Designing a minibinder against TsaE

The target was the tRNA threonylcarbamoyladenosine biosynthesis protein TsaE from Bacteroidota.

Target sequence: MQATFTLNTIQEVAQQCWAWLGENPVVALHGDMGAGKTTFVHALCDVKGVEDAVSSPTFSIINEYGYTENGEMKLMYHLDLYRLNSEEEAIRAGVEDCLYSKQTCLVEWPERAPQLFPPNSWHIYIDLLNNDSRRLRIERK

Starting binder: SRKLTKAERFEKILRAYARKFREQAEAIREYLEARYGAEANTPDGRRAFDEDFEIRVGLAAGRVMRAFRRMVAKDAARD

The two are predicted to dock like this:
């Protein structure tokens, strides 16, 4: 999947993204600082009806969100690996268990623990095109 | 059908998150069985497996409990 989006179209693109990703995806989000990774995570959460806005407290690596979909209660994780210094630290924090929990995982800064990702994880790349638009592409590895 | 009471909604949320915890514990066990393989059939390997499982399940319990608390708080705010 490839798409261009702005703040005005981000919800539509996030919805298309979920349809592409399927059930309980593990998603690695790539992009430079300021490319819109956290903004896109918020859009993905909004589409699922997660009412608690995703915010990155200074020391929170793992955020747990419950939501209701089709009458069922579901769980997803938002992982921000920016502060991690090693894969060992990620394992001790419980990151590996989240990635293998069969729950949806949205992961920022995946390069901090690249070898922990399950096979067939999804990789989303967000590139800045100009002040108002971003390019998104999705790969499965 | 009548509206659920606060107590009934709490019980529904509790049962759903109890199920989520059991699913994560099962996933951890499956992962560790694959990781340890035949080593888990030795006394030393079984001990290491059990210790590893206990630590990981404890972390999973914490994650699920936080999600449960957020859902309960969200439900209470609607009333």
């Amino acid at each position: 999947m490839q798409a261009t989006f702005t703040l005005n179209t981000i919800q539509e693109v996030a919805q298309q993204c979920w349809a592409w990703l399927g059930e309980n995806p593990v998603v690695a989000l790539h992009g430079d600082m300021g490319a819109g990774k956290t903004t896109f995570v918020h859009a993905l959460c909004d589409v699922k009806g997660v009412e608690d806005a995703v915010s990155s407290p200074t020391f929170s690596i793992i955020n747990e969100y419950g939501y209701t979909e089709n009458g069922e209660m579901k769980l997803m994780y938002h992982l921000d690996l920016y502060r991690l210094n090693s894969e060992e630290e990620a394992i001790r924090a419980g990151v590996e268990d989240c990635l293998y929990s069969k729950q949806t995982c949205l992961v920022e800064w995946p390069e901090r623990a690249p070898q922990l990702f399950p096979p067939n994880s999804w990789h989303i790349y967000i590139d800045l095109l100009n002040n108002d638009s971003r390019r998104l592409r999705i790969e499965r590895k | 059908s009548r509206k659920l009471t606060k107590a009934e909604r709490f019980e529904k949320i509790l049962r759903a998150y109890a199920r989520k915890f059991r699913e994560q514990a099962e996933a951890i066990r499956e992962y560790l069985e694959a990781r340890y393989g035949a080593e888990a059939n030795t006394p030393d390997g079984r001990r290491a497996f059990d210790e590893d499982f206990e630590i990981r399940v404890g972390l999973a319990a914490g994650r699920v409990m936080r999600a449960f608390r957020r859902m309960v708080a969200k439900d209470a705010a609607r009333d």

Nothing here was measured; every structure and every effect on binding is a prediction.

The first variant was A18L+D44E, and the predicted call was reduced binding. Neither binder residue, A18 in helix 1 or D44 in helix 2, had kept steady contact with the target, yet the variant could not be placed with confidence. The contacts did not explain the loss, and the starting design remained the template.

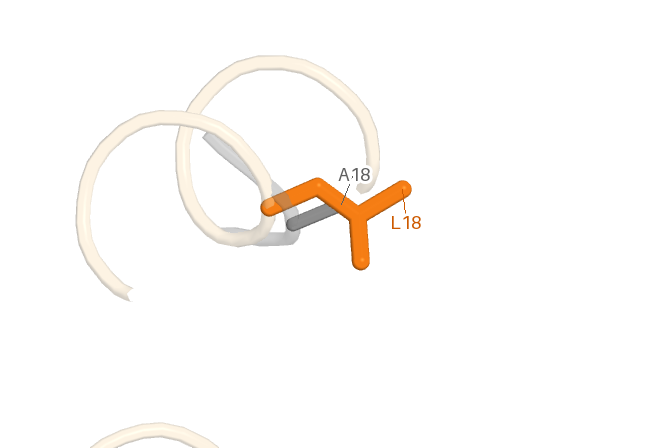
A18L, with no target residue near enough to draw; close-ups show the old side chain in gray, the new one in orange and target residues in blue. Dashes in these pictures mark polar contacts in a single prediction; the text counts only contacts that most of the models share.

K20A+A67L was annotated as likely to reduce affinity. Binder K20 in helix 1 had grazed target M73, K74 and Q103, while A67 in helix 2 lay just within reach of target E64 and L75. No reliable complex emerged. Leucine may have been too bulky for that gap, or the long lysine may have mattered more than its light contacts implied.

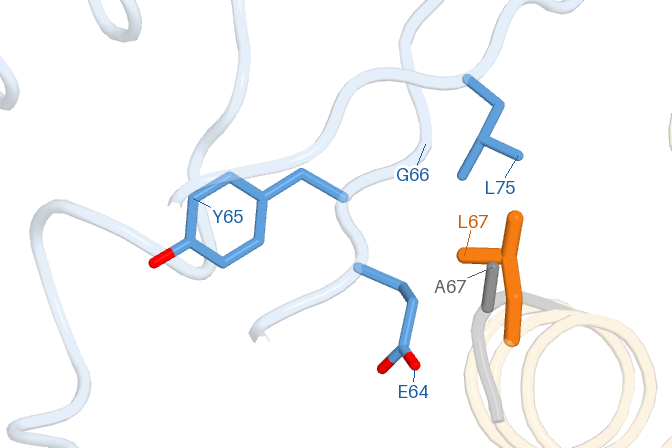
A67L beside target E64, Y65, G66 and L75.

After R56Q+L59F, predicted binding was reduced, and the binder's position became uncertain. In helix 2, R56 had formed salt bridges with target E96 and D97, which a neutral glutamine could not reproduce. L59 had only brushed target R92 and G94. Losing the charge was a plausible cause, though the larger phenylalanine could also have interfered.

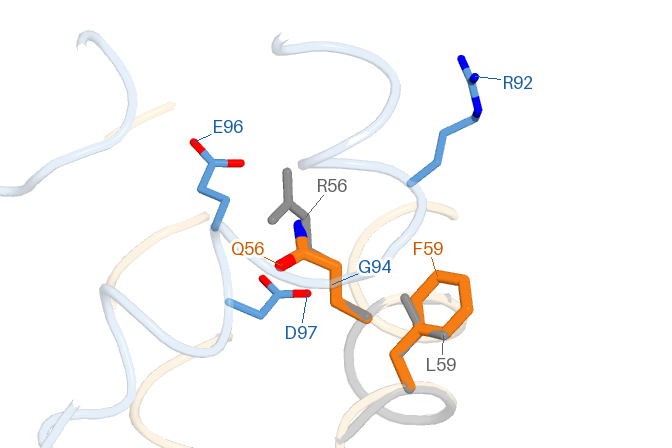
R56Q+L59F, overlaid on the template's pose, with target R92, G94, E96 and D97.

The R70Y variant was a keeper, predicted to bind far better. The arginine in helix 2 had skimmed target D52, N63 and E64, whereas the tyrosine rested against target D52, Y65 and G66. Its flat ring probably fitted well over the strand there. In helix 1, binder K12 and Y17 gained contact with target M73, and Y17 hydrogen-bonded to the backbone of target K74, although binder K74 lost touch with target E51. This became the template.

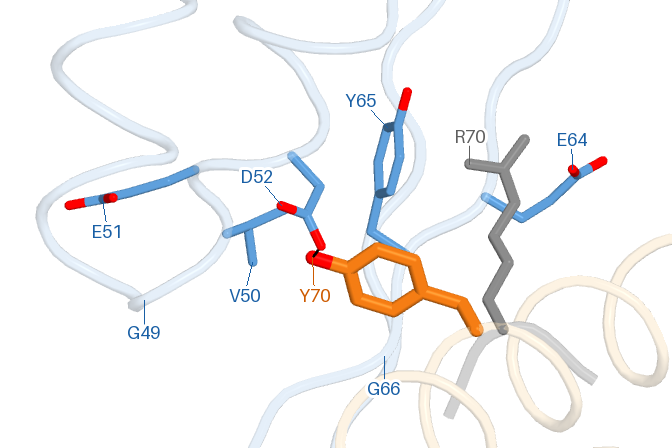
R70Y among target E51, D52, E64, Y65 and G66.

On the next prediction, Q24T would make binding much weaker. Binder Q24 had reached from helix 1 to hydrogen-bond with target Y77 and lie against target S101 and Q103. With threonine, no dependable pose was found. The shorter side chain presumably could not span that distance, and this template seemed to rely on the link.

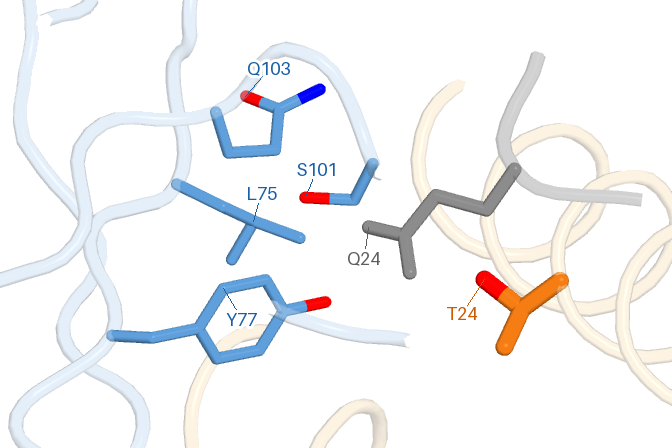
Q24T near target L75, Y77, S101 and Q103.

The model suggested that Y17A+A67K left affinity far lower than before, with no settled binding position. Binder Y17 had covered target G66, M73 and K74 and bonded to the backbone of the last; alanine offered neither ring nor hydroxyl. Binder A67 had sat against the nonpolar target L75, an awkward place for a long, charged lysine. Either swap could have been responsible.

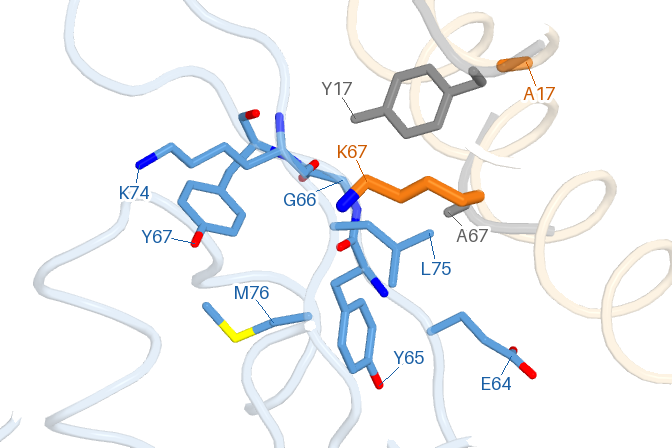
Y17A+A67K, overlaid on the template's pose, with target E64, G66, K74 and L75.

For A27G, the predicted call was essentially no effect on binding. The methyl group of A27 in helix 1 had touched target S101, and glycine kept no steady contact. Binder Q24 also lost its packing with target Y77, Y31 its packing with target E96, and E30 its salt bridge to target K102. These contacts apparently added little, and the template kept alanine.

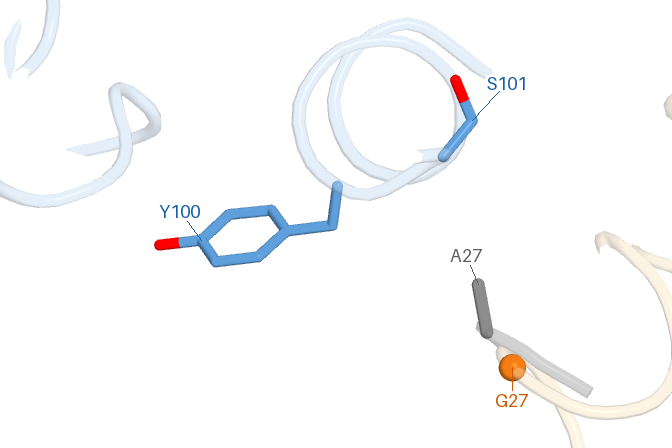
A27G next to target Y100 and S101.

The annotation for Y70E was a large predicted drop in affinity. The swap removed the binder ring that had lain over target D52, Y65 and G66, and the complex could no longer be modelled confidently. It also put a negative charge near target E51, D52 and E64, so repulsion was a likely contributor.

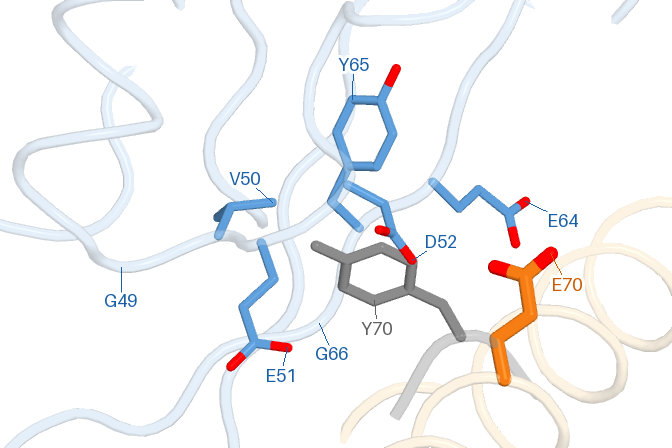
Y70E with target E51, D52, E64, Y65 and G66.

Binding after Q24T+Y31R was improved in the prediction, and the pair entered the template. Binder Y31 in helix 1 had hydrogen-bonded to target E96 and touched target Y100. Arginine kept the Y100 contact and formed salt bridges with both target E96 and D97. Binder T24 held no steady contact, and the links from A27 to target S101 and from E30 to target K102 disappeared. Since Q24T alone had been so damaging, the rescue pointed to Y31R, whose charge suited this acidic patch.

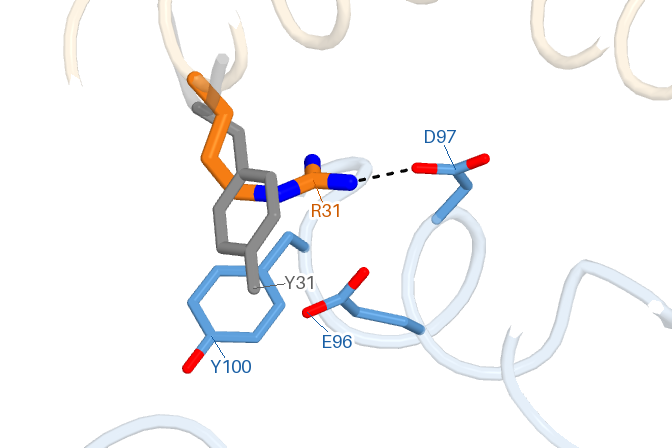
Y31R facing target E96, D97 and Y100.

The M71R variant brought no real gain or loss in predicted binding. In helix 2, both side chains lay against target G66 and Y67, but arginine traded methionine's contact with target M73 for a hydrogen bond to target T68. Binder Y17 and A67 gained hydrogen bonds to the target backbone, while binder K74 lost one to target G49. The exchanges seemed to cancel, and methionine stayed.

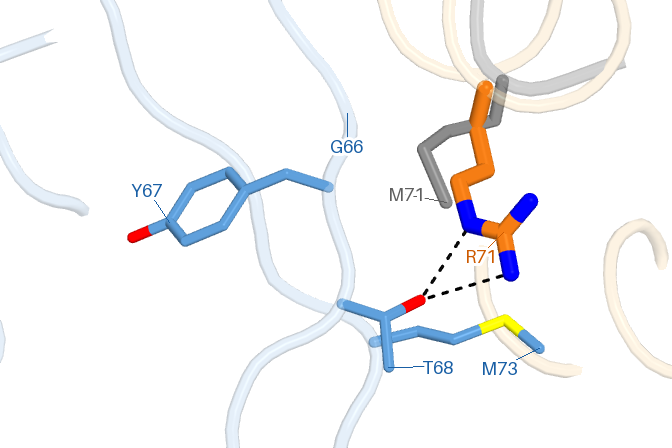
M71R alongside target G66, Y67, T68 and M73.

According to the prediction, R31I+M71Y would make binding far weaker. Binder I31 still touched target E96 and Y100 but could form no salt bridges. Binder Y71 kept only target M73, giving up G66 and Y67, and binder Y17 lost its hold on target G66 and the K74 backbone. New polar links from binder Y70 to target D52 and binder K74 to target E51 evidently did not compensate. The blame could not be divided between the swaps.

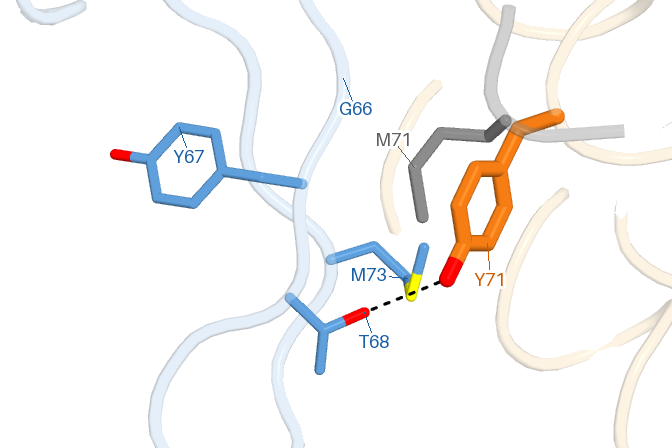
M71Y with target G66, Y67, T68 and M73.

The model put affinity after K20R much lower than before and found no trustworthy pose. Binder K20 had made only glancing contact with target M73, K74 and Q103, and arginine preserved its charge, so the contacts gave no clear reason. The broader guanidinium tip may simply not have fitted.

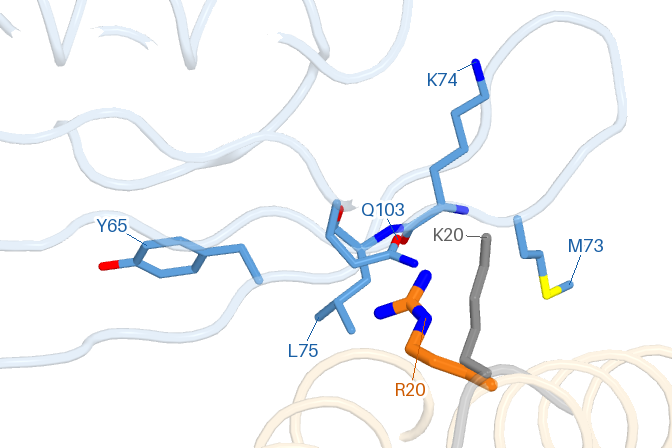
K20R, overlaid on the template's pose, near target M73, K74, L75 and Q103.

Next came V64L+R66I, both in helix 2, and the predicted call was sharply reduced binding. Leucine firmed up the contact with target L75 that valine had only just made. Isoleucine, however, gave up R66's salt bridge to target E64 and scarcely reached that residue. Binder K12 and Y17 also came away from target M73. A little extra nonpolar contact apparently could not offset these losses.

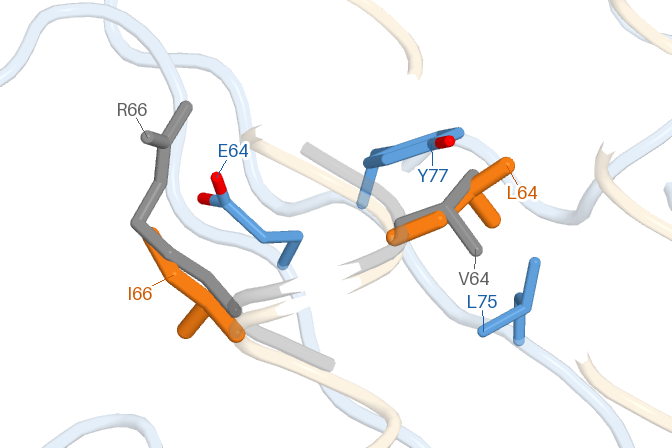
V64L+R66I opposite target E64, L75 and Y77.

A27G+Y70R was annotated as likely to enhance affinity, and it became the template. Binder A27 had by then only grazed target Y100, and glycine made no steady contact. Binder R70 kept contact with target Y65 but lost the tyrosine's contact with target G66 and its bond to the target E51 backbone. Elsewhere, binder K20 settled against target K74 and L75 and hydrogen-bonded to the backbone of target M73, while binder M71 left target M73 and binder K74 left target G49. Because this undid an earlier winning swap, the best residue at position 70 seemed to depend on the rest of the binder. The gain may have come from a shift in seating, and neither swap could be credited alone.

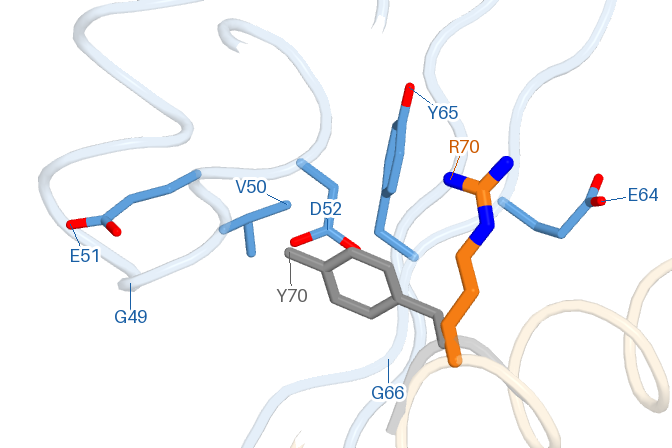
Y70R amid target E51, D52, E64, Y65 and G66.

With E23P+M71V, predicted binding was reduced. Binder V71 kept methionine's contacts with target G66 and Y67 and added target M73, while position 23 stayed clear of the target. Binder R19, A67 and F68 gained contacts, but Y17 lost its grip on target G66, M73 and K74. Proline lacks the backbone hydrogen that a helix needs, so it may have distorted helix 1, though valine could not be cleared.

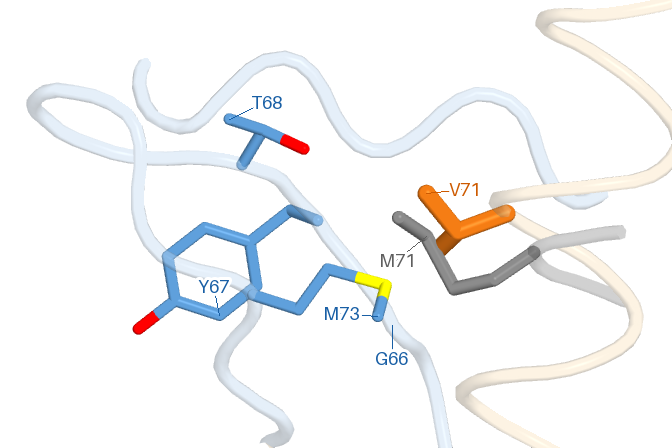
M71V close to target G66, Y67, T68 and M73.

The T24Q+R31Y variant was dropped, predicted to bind far worse. Both swaps restored starting residues and their hydrogen bonds, binder Q24 to target Y77 and binder Y31 to target E96. The price was R31's salt bridge to target D97 and its bond to the target Y100 backbone, along with binder K20's contacts with target M73, K74 and L75. The newer set of interactions appeared to be worth much more.

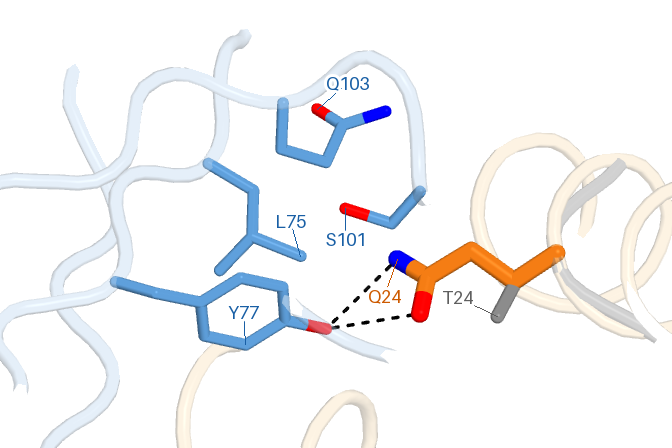
T24Q with target L75, Y77, S101 and Q103.

On prediction, K12L+R31Q would weaken binding greatly, leaving the binder without a credible pose. Binder K12 had leaned on target M73, a contact that leucine might in principle have kept. Glutamine was shorter than R31 and had no charge to pair with target D97. That fitted the earlier losses when this arginine was replaced, although each had involved a second swap.

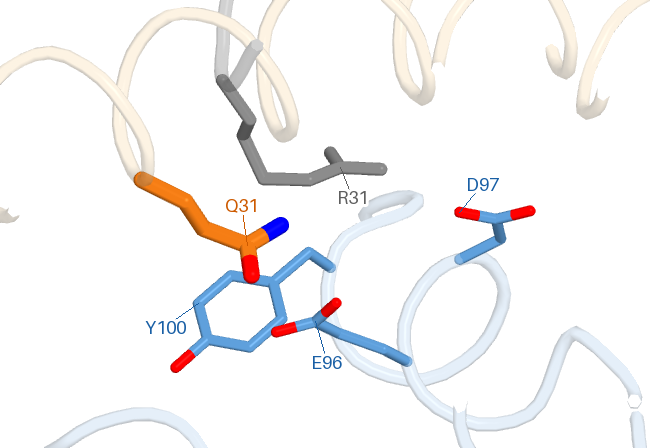
R31Q across from target E96, D97 and Y100.

The model suggested that Y17I+R70Y left affinity lower than before. Binder Y70 regained target G66 and the bond to the target E51 backbone, and binder A67, M71 and K74 picked up contacts. Binder I17, though, kept only target M73 and had no hydroxyl for the target K74 backbone. Binder K12 and K20 also lost contact with target M73. The weakening along helix 1 probably outweighed the gains along helix 2.

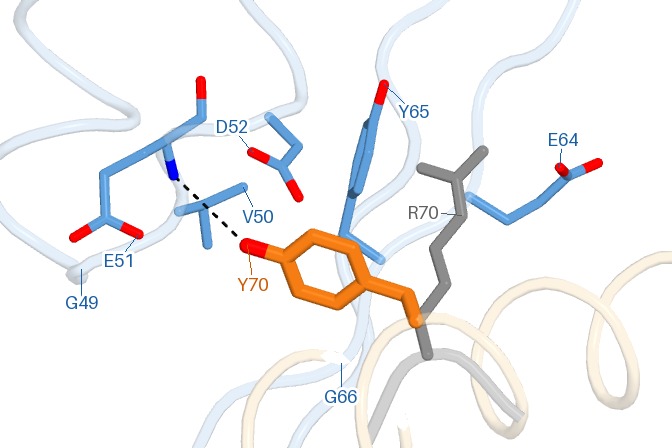
R70Y beside target E51, D52, Y65 and G66.

For I28L+R63K, the predicted call was much poorer binding, with no well-defined complex. Binder I28 in helix 1 had rested against target D97, and R63 in helix 2 had spread across target I62, E64, Y77 and C98. Lysine kept the charge but lacked arginine's broad, flat end, which may have been needed to cover that surface. The altered branching at position 28 could also have contributed.

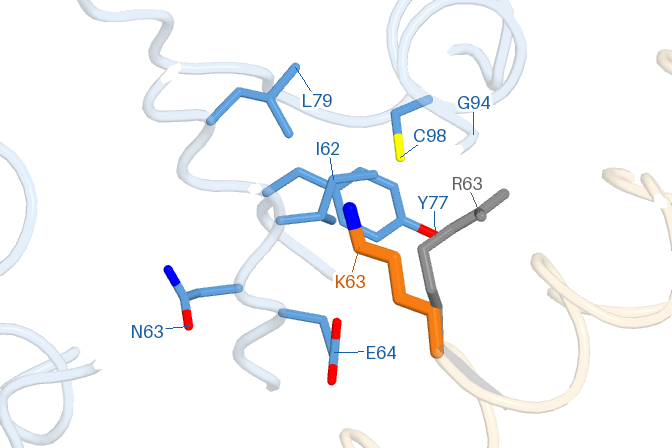
I28L+R63K shown at R63K, overlaid on the template's pose, with target I62, E64, Y77 and C98.

The best design overall was the template left by A27G+Y70R. It differed from the start by Q24T+A27G+Y31R, position 70 having returned to arginine. It was predicted to bind far better than the starting design, with a confidently modelled interface.

Final binder: SRKLTKAERFEKILRAYARKFRETAEGIRERLEARYGAEANTPDGRRAFDEDFEIRVGLAAGRVMRAFRRMVAKDAARD

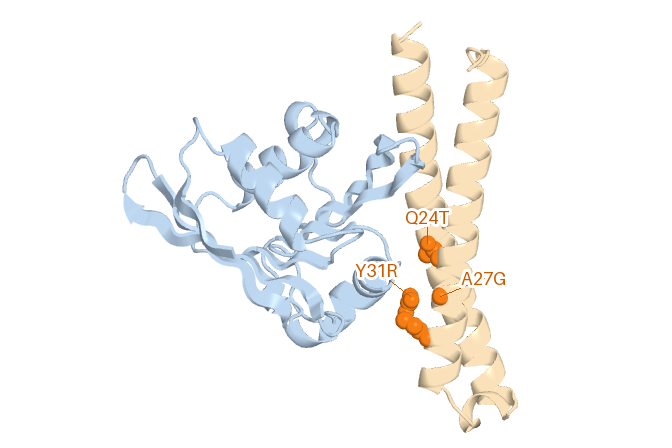
The whole final complex, with the target in pale blue, the binder in pale orange and the side chains that differ from the start as orange spheres.

Taken together, the predictions favored positive charge against the target's acidic residues. Binder R31, R35 and R56 paired with the patch formed by target E96 and D97, binder R66 with target E64, and binder K74 with target D52. Arginine at position 31 had the best support. Every variant that removed the charge at 31, 56 or 66 fared worse, though always alongside another swap.

They also favored close coverage of the target strands around G66 and M73. Binder K12, I13 and A16 gathered around target M73, while tyrosine at 17 and lysine at 20 combined packing with hydrogen bonds to the target backbone. Arginine at 63 covered the surface by target Y77, and alanine remained the safest choice at 67. Position 71 accepted methionine or arginine against target G66 and Y67, and position 70 took tyrosine or arginine against target Y65, depending on context.

The predictions argued against glutamate at binder position 70, arginine at 20, and threonine at 24 without arginine at 31. Less directly, they discouraged losing the ring at 17, adding bulk at 67, shortening R63 or putting proline into helix 1.